Biochemist: A lone phenylalanine stands out among the leucines, valines and lysines of this site on serine acetyltransferase from Bacilli. The target sequence is: MKSLLYELKINSKISGLFIITYRFGNFVYYKVKVPLVRQLLMMIYYILDFFIMRLLGNSEIRAKCKIGTGLRIDHPYGIIIHNDATIGKNAIIRHQVTIGWSYSRKNGHGVPVIADNVEIGAGAKIIGNIHLGNNVKVGANAVVVNDVADYETVVGIPAQPLPSKINLD

The starting binder, a helical miniprotein, is: SDFMDELFDLFDKLAEAKTEEEAKKVLEELLKLAEDYQKSPDYDPESSEGIFVGIMTIAIKIVLKAM

Structure prediction before any mutation:
Amino acid sequence: MKSLLYELKINSKISGLFIITYRFGNFVYYKVKVPLVRQLLMMIYYILDFFIMRLLGNSEIRAKCKIGTGLRIDHPYGIIIHNDATIGKNAIIRHQVTIGWSYSRKNGHGVPVIADNVEIGAGAKIIGNIHLGNNVKVGANAVVVNDVADYETVVGIPAQPLPSKINLD
Amino acid sequence: SDFMDELFDLFDKLAEAKTEEEAKKVLEELLKLAEDYQKSPDYDPESSEGIFVGIMTIAIKIVLKAM
Repeated sequence: MKSLLYELKINSKISGLFIITYRFGNFVYYKVKVPLVRQLLMMIYYILDFFIMRLLGNSEIRAKCKIGTGLRIDHPYGIIIHNDATIGKNAIIRHQVTIGWSYSRKNGHGVPVIADNVEIGAGAKIIGNIHLGNNVKVGANAVVVNDVADYETVVGIPAQPLPSKINLD
Repeated sequence: SDFMDELFDLFDKLAEAKTEEEAKKVLEELLKLAEDYQKSPDYDPESSEGIFVGIMTIAIKIVLKAM
């Protein structure tokens, strides 16, 4: 809960409503132990989730998600994050991003594990049993289906690494 | 702020509560703290922090009445 104050300062008011809804649900889901209280607070969470996340933002970022501190949502629209996804600290997530489950022969079944300081461009799809390293940048509309090493920028469909010089331009 | 520190400390106490009576006591403390803050000159209902406190106050009232 203490990270919430910082996150509200770095997000717009609408993105702040996403953050409030997610962090409240996450706190109740994982931390509130008294069954009656947990159940009543989860009902309040489901109402907030329906109006703010689903109706207002056409998004799914549910209480079960494990998202590190310092989350920034630049545009709170059309974001879908699988319940089992893990995202590290200081993530920047833009609109129309999907972080989802898949199967591939190479990687098997699963959902992405995303490390710290990752920036995800608008419309990007990060799909399957893959790992994105620290300080990764995902280009707009990229489809990431393979692991990404620390500090890499990936773009395109399927996403491929770029030389670091292109990121500076 | 002193208020936000006290508020988050009470959330930690809620996470530590093991009985309905312990949780109810913490929720009553949270409600009083939130209501007192909303009467203070420091309260800004249009800020992100103010919106959070407003939503939290309503949620706590609903839960306490249901208990």

Structural biologist: Its first helix lies against the target's N-terminus and Phe27, its second against Val34, Leu36 and Val37, and its third along a hydrophobic stretch including Ile20, Leu40 and Ile44. All the structures and binding changes here come from computation, with nothing measured at the bench.

Biochemist: What does Leu14→Arg/Ile62→Asn do to the binder?

Structural biologist: Predicted affinity decreases sharply, and no reliable complex emerges. Leu14 normally rests on the target's Val32, while Ile62 has no consistent partner. Both mutations make hydrophobic positions polar, and either could be responsible.

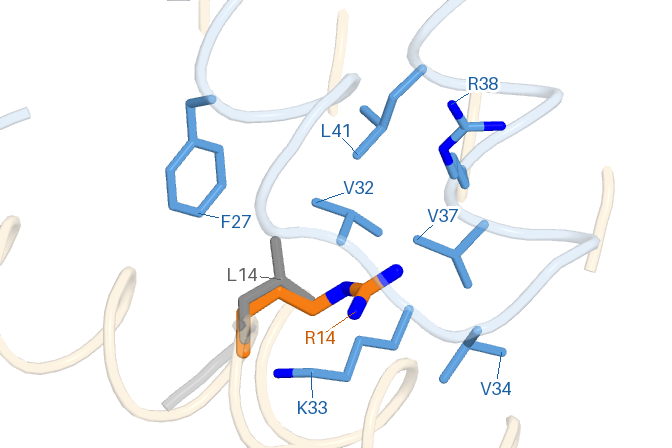
Leu14→Arg overlaid on the earlier pose near Phe27, Val32 and Val34, with the old side chain gray, the new one orange and target residues blue. Dashes in these pictures mark polar contacts in a single prediction; some don't hold up in repeat predictions, and the text doesn't count them.

Biochemist: And Phe8→Ile/Asp9→Trp?

Structural biologist: Predicted binding hardly changes. Phe8 covers the target's Met1, Lys2 and Leu5; the smaller isoleucine keeps only Lys2, and position 9 makes no lasting contact either way. Binder Leu14 gains the target's Phe27, perhaps compensating. The parent sequence stays.

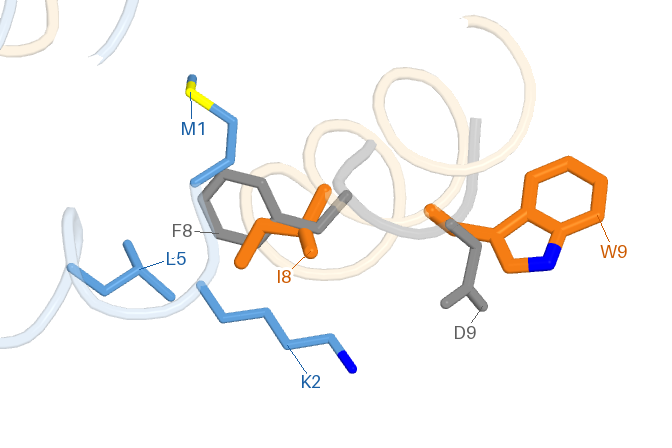
Phe8→Ile/Asp9→Trp with target Met1, Lys2 and Leu5.

Biochemist: What about Asp9→Met?

Structural biologist: Again, predicted affinity holds level. Methionine finds no partner, and binder Ala15 loses its backbone hydrogen bond to the target's Lys33 at no apparent cost. The mutation is not kept.

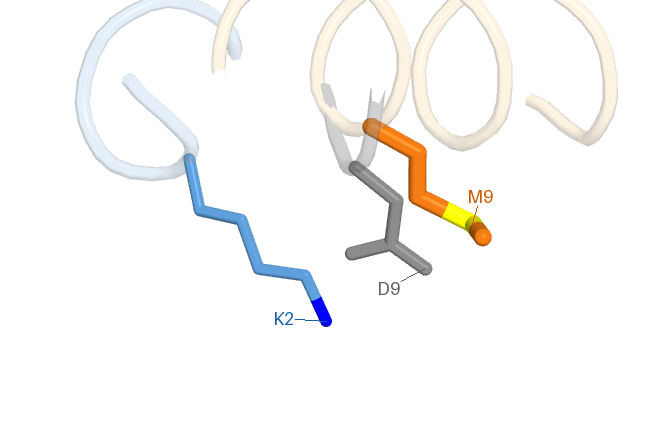
Asp9→Met beside target Lys2.

Biochemist: How does Ile55→Leu fare?

Structural biologist: It is predicted to bind better and becomes the parent sequence. Ile55, in the third helix, touches the target's Leu48, whereas leucine has no persistent contact, so the contacts don't explain the gain. Leucine generally suits helices better than β-branched isoleucine, which might help.

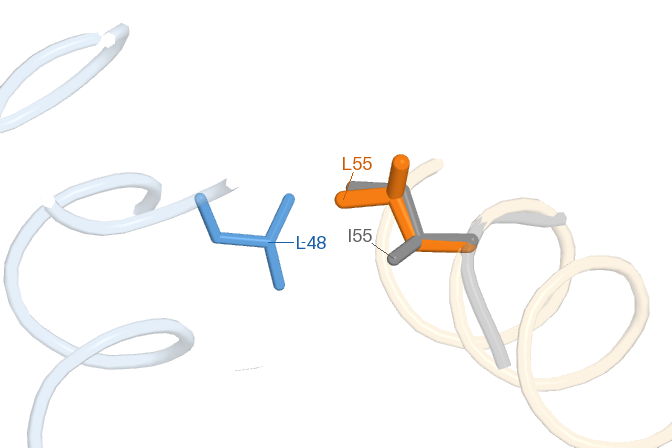
Ile55→Leu with target Leu48.

Biochemist: What happens with Ser48→Val/Phe52→Val?

Structural biologist: There is no clear change in predicted binding, so the parent sequence stands. Binder position 48 moves from the target's Leu8 to Lys13 and Leu17. Position 52 gives up Leu4 and Ile20 and merely grazes Leu17. Binder Glu49 gains a salt bridge to Lys13, which may help offset the loss of the ring and of other contacts.

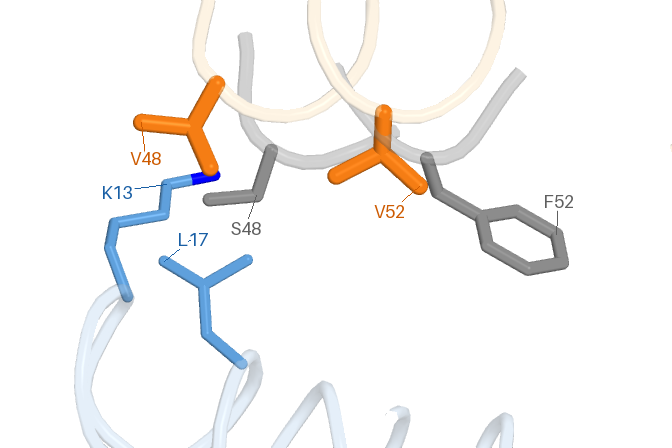
Ser48→Val/Phe52→Val near target Lys13 and Leu17, with the old binder overlaid on the new pose.

Biochemist: And Leu27→Val/Met67→Glu?

Structural biologist: That pair is predicted to impair binding. Binder position 27 only brushes the target's Val37 before and after. Met67 rests against that valine, but glutamate leaves it and just skims Met43. The binder shifts, trading several contacts. A charge may suit this oily patch poorly, though the mutations aren't separated.

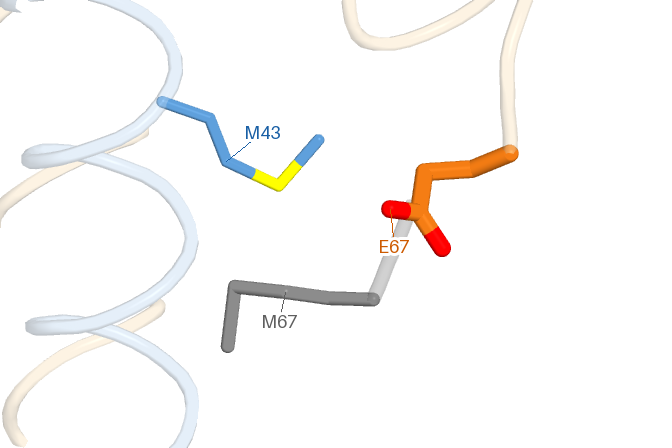
Met67→Glu near target Met43, with the old binder overlaid on the new pose.

Biochemist: What about Asp12→Phe?

Structural biologist: The design is predicted to bind much worse. Neither side chain at this first-helix position holds a target contact. Binder Phe52 loses the target's Leu4, but that hardly explains so large a drop.

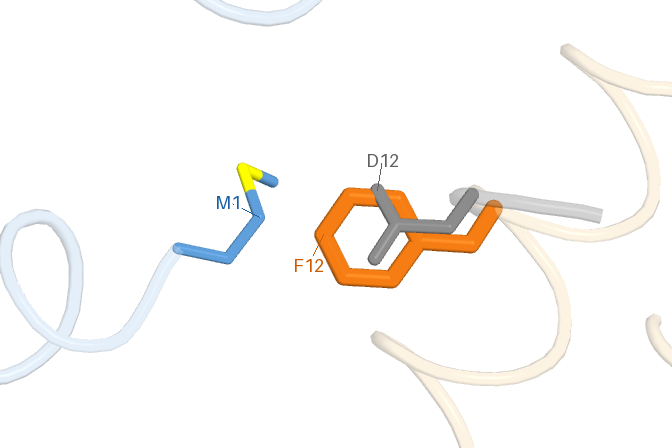
Asp12→Phe near target Met1.

Biochemist: And Phe11→Tyr?

Structural biologist: Predicted affinity is about the same. The ring still lies on the target's Phe27 and now also reaches Met1. The hydroxyl seems tolerated, but is not carried forward.

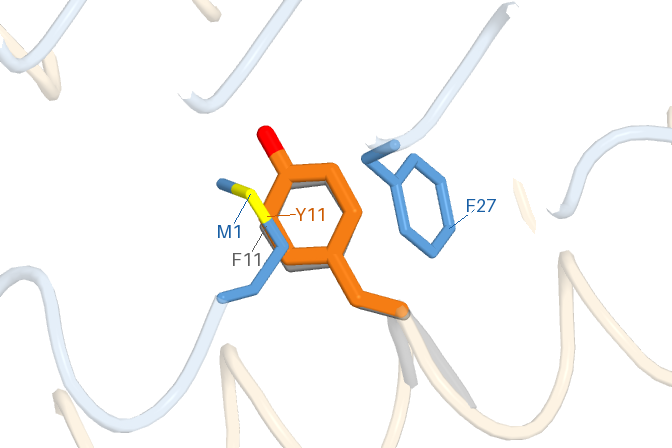
Phe11→Tyr with target Met1 and Phe27.

Biochemist: What does Glu46→Tyr do?

Structural biologist: It leaves predicted binding essentially unchanged. This loop residue hydrogen-bonds to the target's Lys13 through backbone, and the bond survives, which probably explains why the side chain matters little.

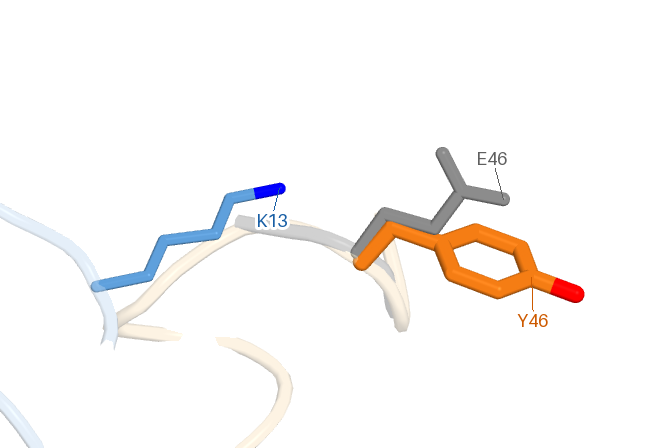
Glu46→Tyr beside target Lys13.

Biochemist: And Phe11→Tyr/Glu20→Phe?

Structural biologist: Predicted affinity falls steeply. Tyr11 behaves as it does alone, which points to position 20 in the second helix. Glutamate lies against the target's Val34 and Leu36; phenylalanine keeps only Leu36. A rigid ring may fit worse than a flexible chain that can turn its charge toward water. A new salt bridge from binder Asp9 to target Lys2 doesn't make up for it.

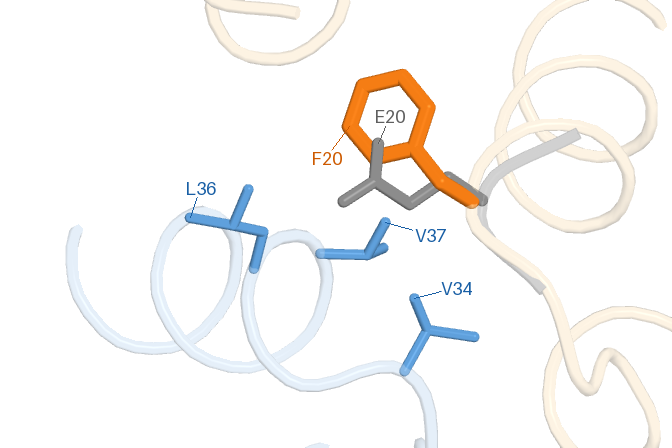
Glu20→Phe with target Val34, Leu36 and Val37.

Biochemist: How about Ala23→Gln/Phe52→Leu?

Structural biologist: This is predicted to bind far worse, with no dependable placement on the target. In the parent sequence, Ala23 meets the target's Val34, and Phe52 meets Leu4 and Ile20. An earlier design tolerates valine at 52, so I suspect the glutamine, without being able to isolate it.

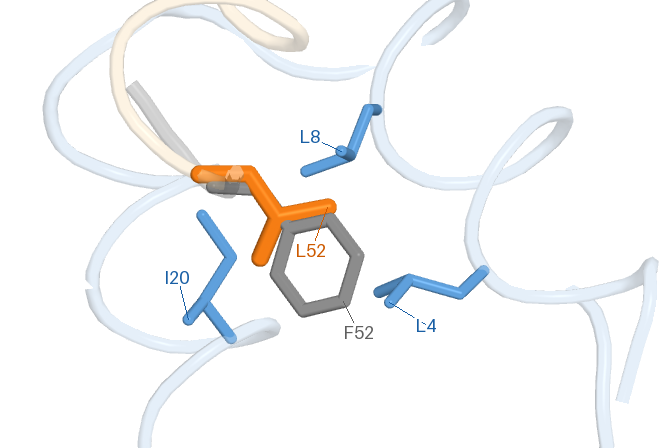
Phe52→Leu overlaid on the earlier pose with target Leu4, Leu8 and Ile20.

Biochemist: And Glu49→Val?

Structural biologist: Predicted affinity decreases. Glutamate's carbon chain lies along the target's Leu5, while the shorter valine scarcely reaches Leu8. Binder Phe52 and Ile62 also lose target Leu4 and Ile44, respectively. Reach may count for more than hydrophobicity here.

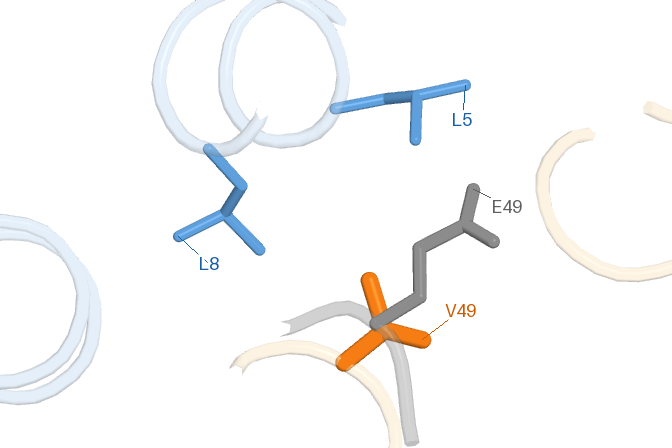
Glu49→Val with target Leu5 and Leu8.

Biochemist: What about Ala66→Pro?

Structural biologist: It is predicted to impair binding severely. Alanine sits against the target's Leu40, and proline loses that contact. Lacking an amide hydrogen, proline may distort the end of the third helix; contacts rearrange as far away as binder Phe8.

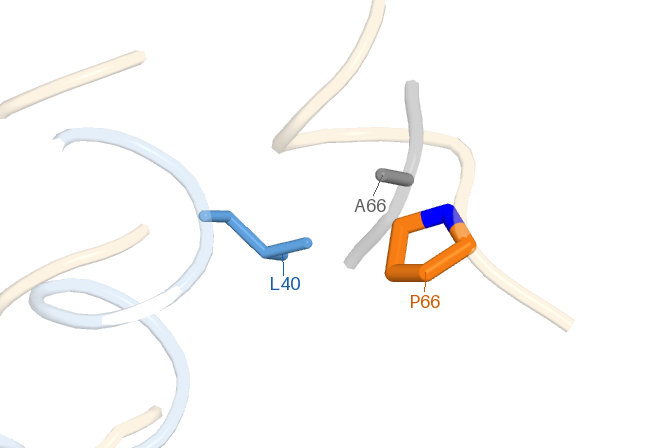
Ala66→Pro beside target Leu40.

Biochemist: And Ala23→Ile?

Structural biologist: Predicted binding is far worse, and the complex becomes too uncertain to read. This time position 23 changes alone. Alanine's methyl group fits against the target's Val34, and a bulky β-branched side chain probably crowds that spot.

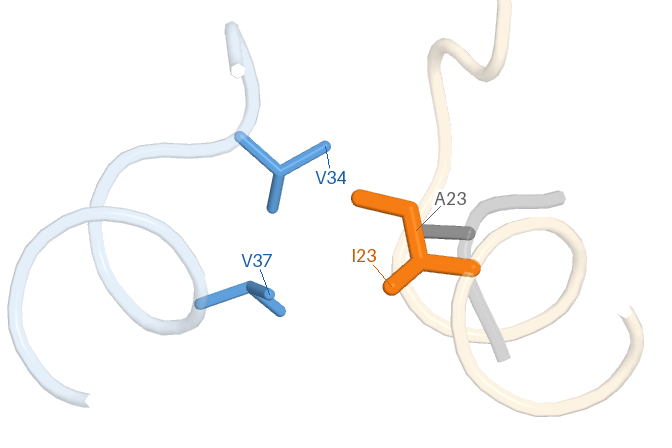
Ala23→Ile near target Val34 and Val37.

Biochemist: What does Glu46→Asp do?

Structural biologist: Predicted affinity barely moves, so glutamate stays. As with tyrosine, the backbone hydrogen bond to the target's Lys13 persists.

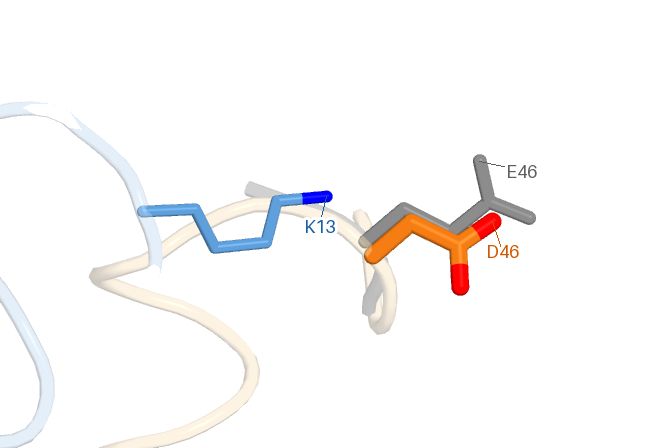
Glu46→Asp beside target Lys13.

Biochemist: And Met4→Phe/Ser48→Asn?

Structural biologist: The pair is predicted to improve binding, and both join Leu55 in the parent sequence. Phenylalanine takes over methionine's contact with the target's Leu5. Asn48 touches Leu8 as serine does, but adds hydrogen bonds to the target backbone at Leu8, Asn11 and Ser12, where a helix gives way to a loop. Binder Phe52 also gains Leu8. An amide suits such exposed backbone, though neither mutation can be credited alone.

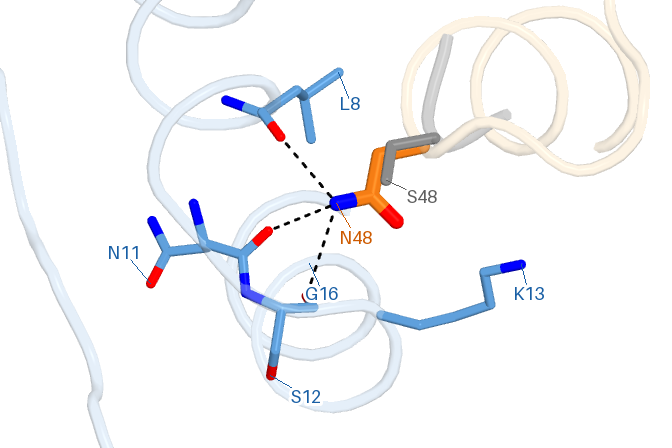
Ser48→Asn with target Leu8, Asn11, Ser12, Lys13 and Gly16.

Biochemist: How does Phe11→Met/Val63→Thr fare?

Structural biologist: It is predicted to bind about as well, and is not kept. Methionine retains the ring's contacts with the target's Met1 and Phe27, and threonine, shaped much like valine, retains Leu40 and Leu41. Binder Phe8 loses target Leu4. Filling the space seems sufficient at both mutated positions.

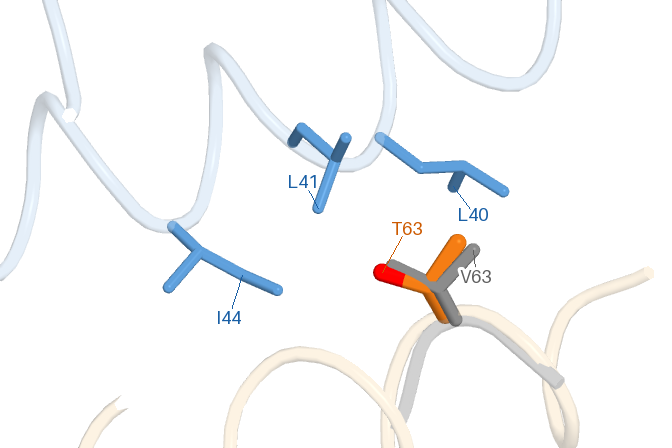
Val63→Thr with target Leu40, Leu41 and Ile44.

Biochemist: And Phe4→Gln/Ala23→Leu?

Structural biologist: Predicted affinity decreases. Gln4 still touches the target's Leu5, and Leu23 reaches Val37 as well as Val34, but binder Glu20 loses Leu36, Phe8 loses Leu4 and Glu49 loses Leu8. Leucine may wedge its helix outward, consistent with crowding at 23, though the polar glutamine could also contribute.

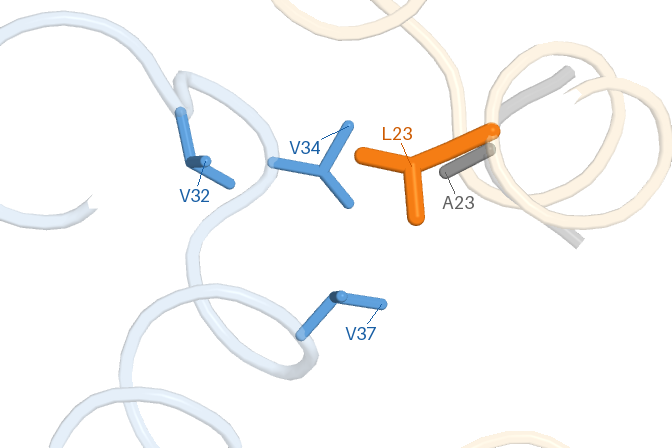
Ala23→Leu with target Val32, Val34 and Val37.

Biochemist: Which design is best overall?

Structural biologist: The one carrying Met4→Phe/Ser48→Asn/Ile55→Leu, which is predicted to bind far better than the start, with a confidently modelled interface. Its sequence is: SDFFDELFDLFDKLAEAKTEEEAKKVLEELLKLAEDYQKSPDYDPESNEGIFVGLMTIAIKIVLKAM

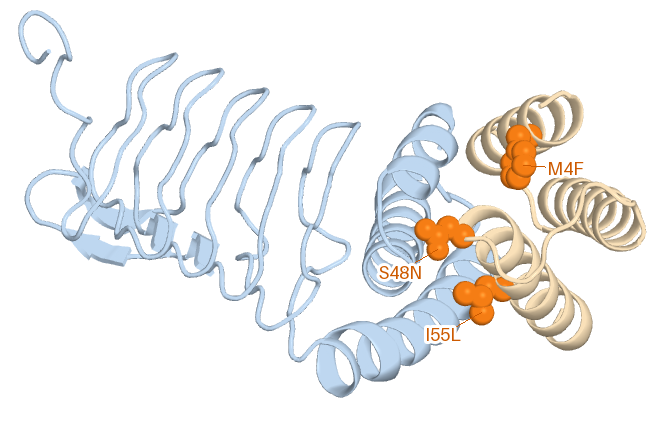
The final complex, with the target pale blue, the binder pale orange and side chains that differ from the start as orange spheres.

Biochemist: So what does this target want from a binder?

Structural biologist: The predictions favor broad hydrophobic coverage with a few polar anchors. Binder Phe4, Phe8 and Phe52 cover the target's N-terminal residues, with Phe52 also reaching Ile20, though smaller side chains at 8 and 52 are tolerated in paired mutations. Position 11 takes a ring or methionine against the target's Phe27, alongside Ala15. Binder Ala59, Ile62, Val63, Ala66 and Met67 cover the stretch from target Val37 to Ile44, and leucine is preferred to isoleucine at 55.

Among polar residues, the favored design has Asn48 bonding to the target's backbone, long glutamates at 20 and 49 lying against hydrophobic side chains, and a backbone bond from 46, whose side chain can vary. Keep position 23 small, and avoid phenylalanine at 12 or 20, valine at 49 and proline at 66. Polar replacements at 14, 62 and 67 also look risky, although that evidence comes only from paired mutations.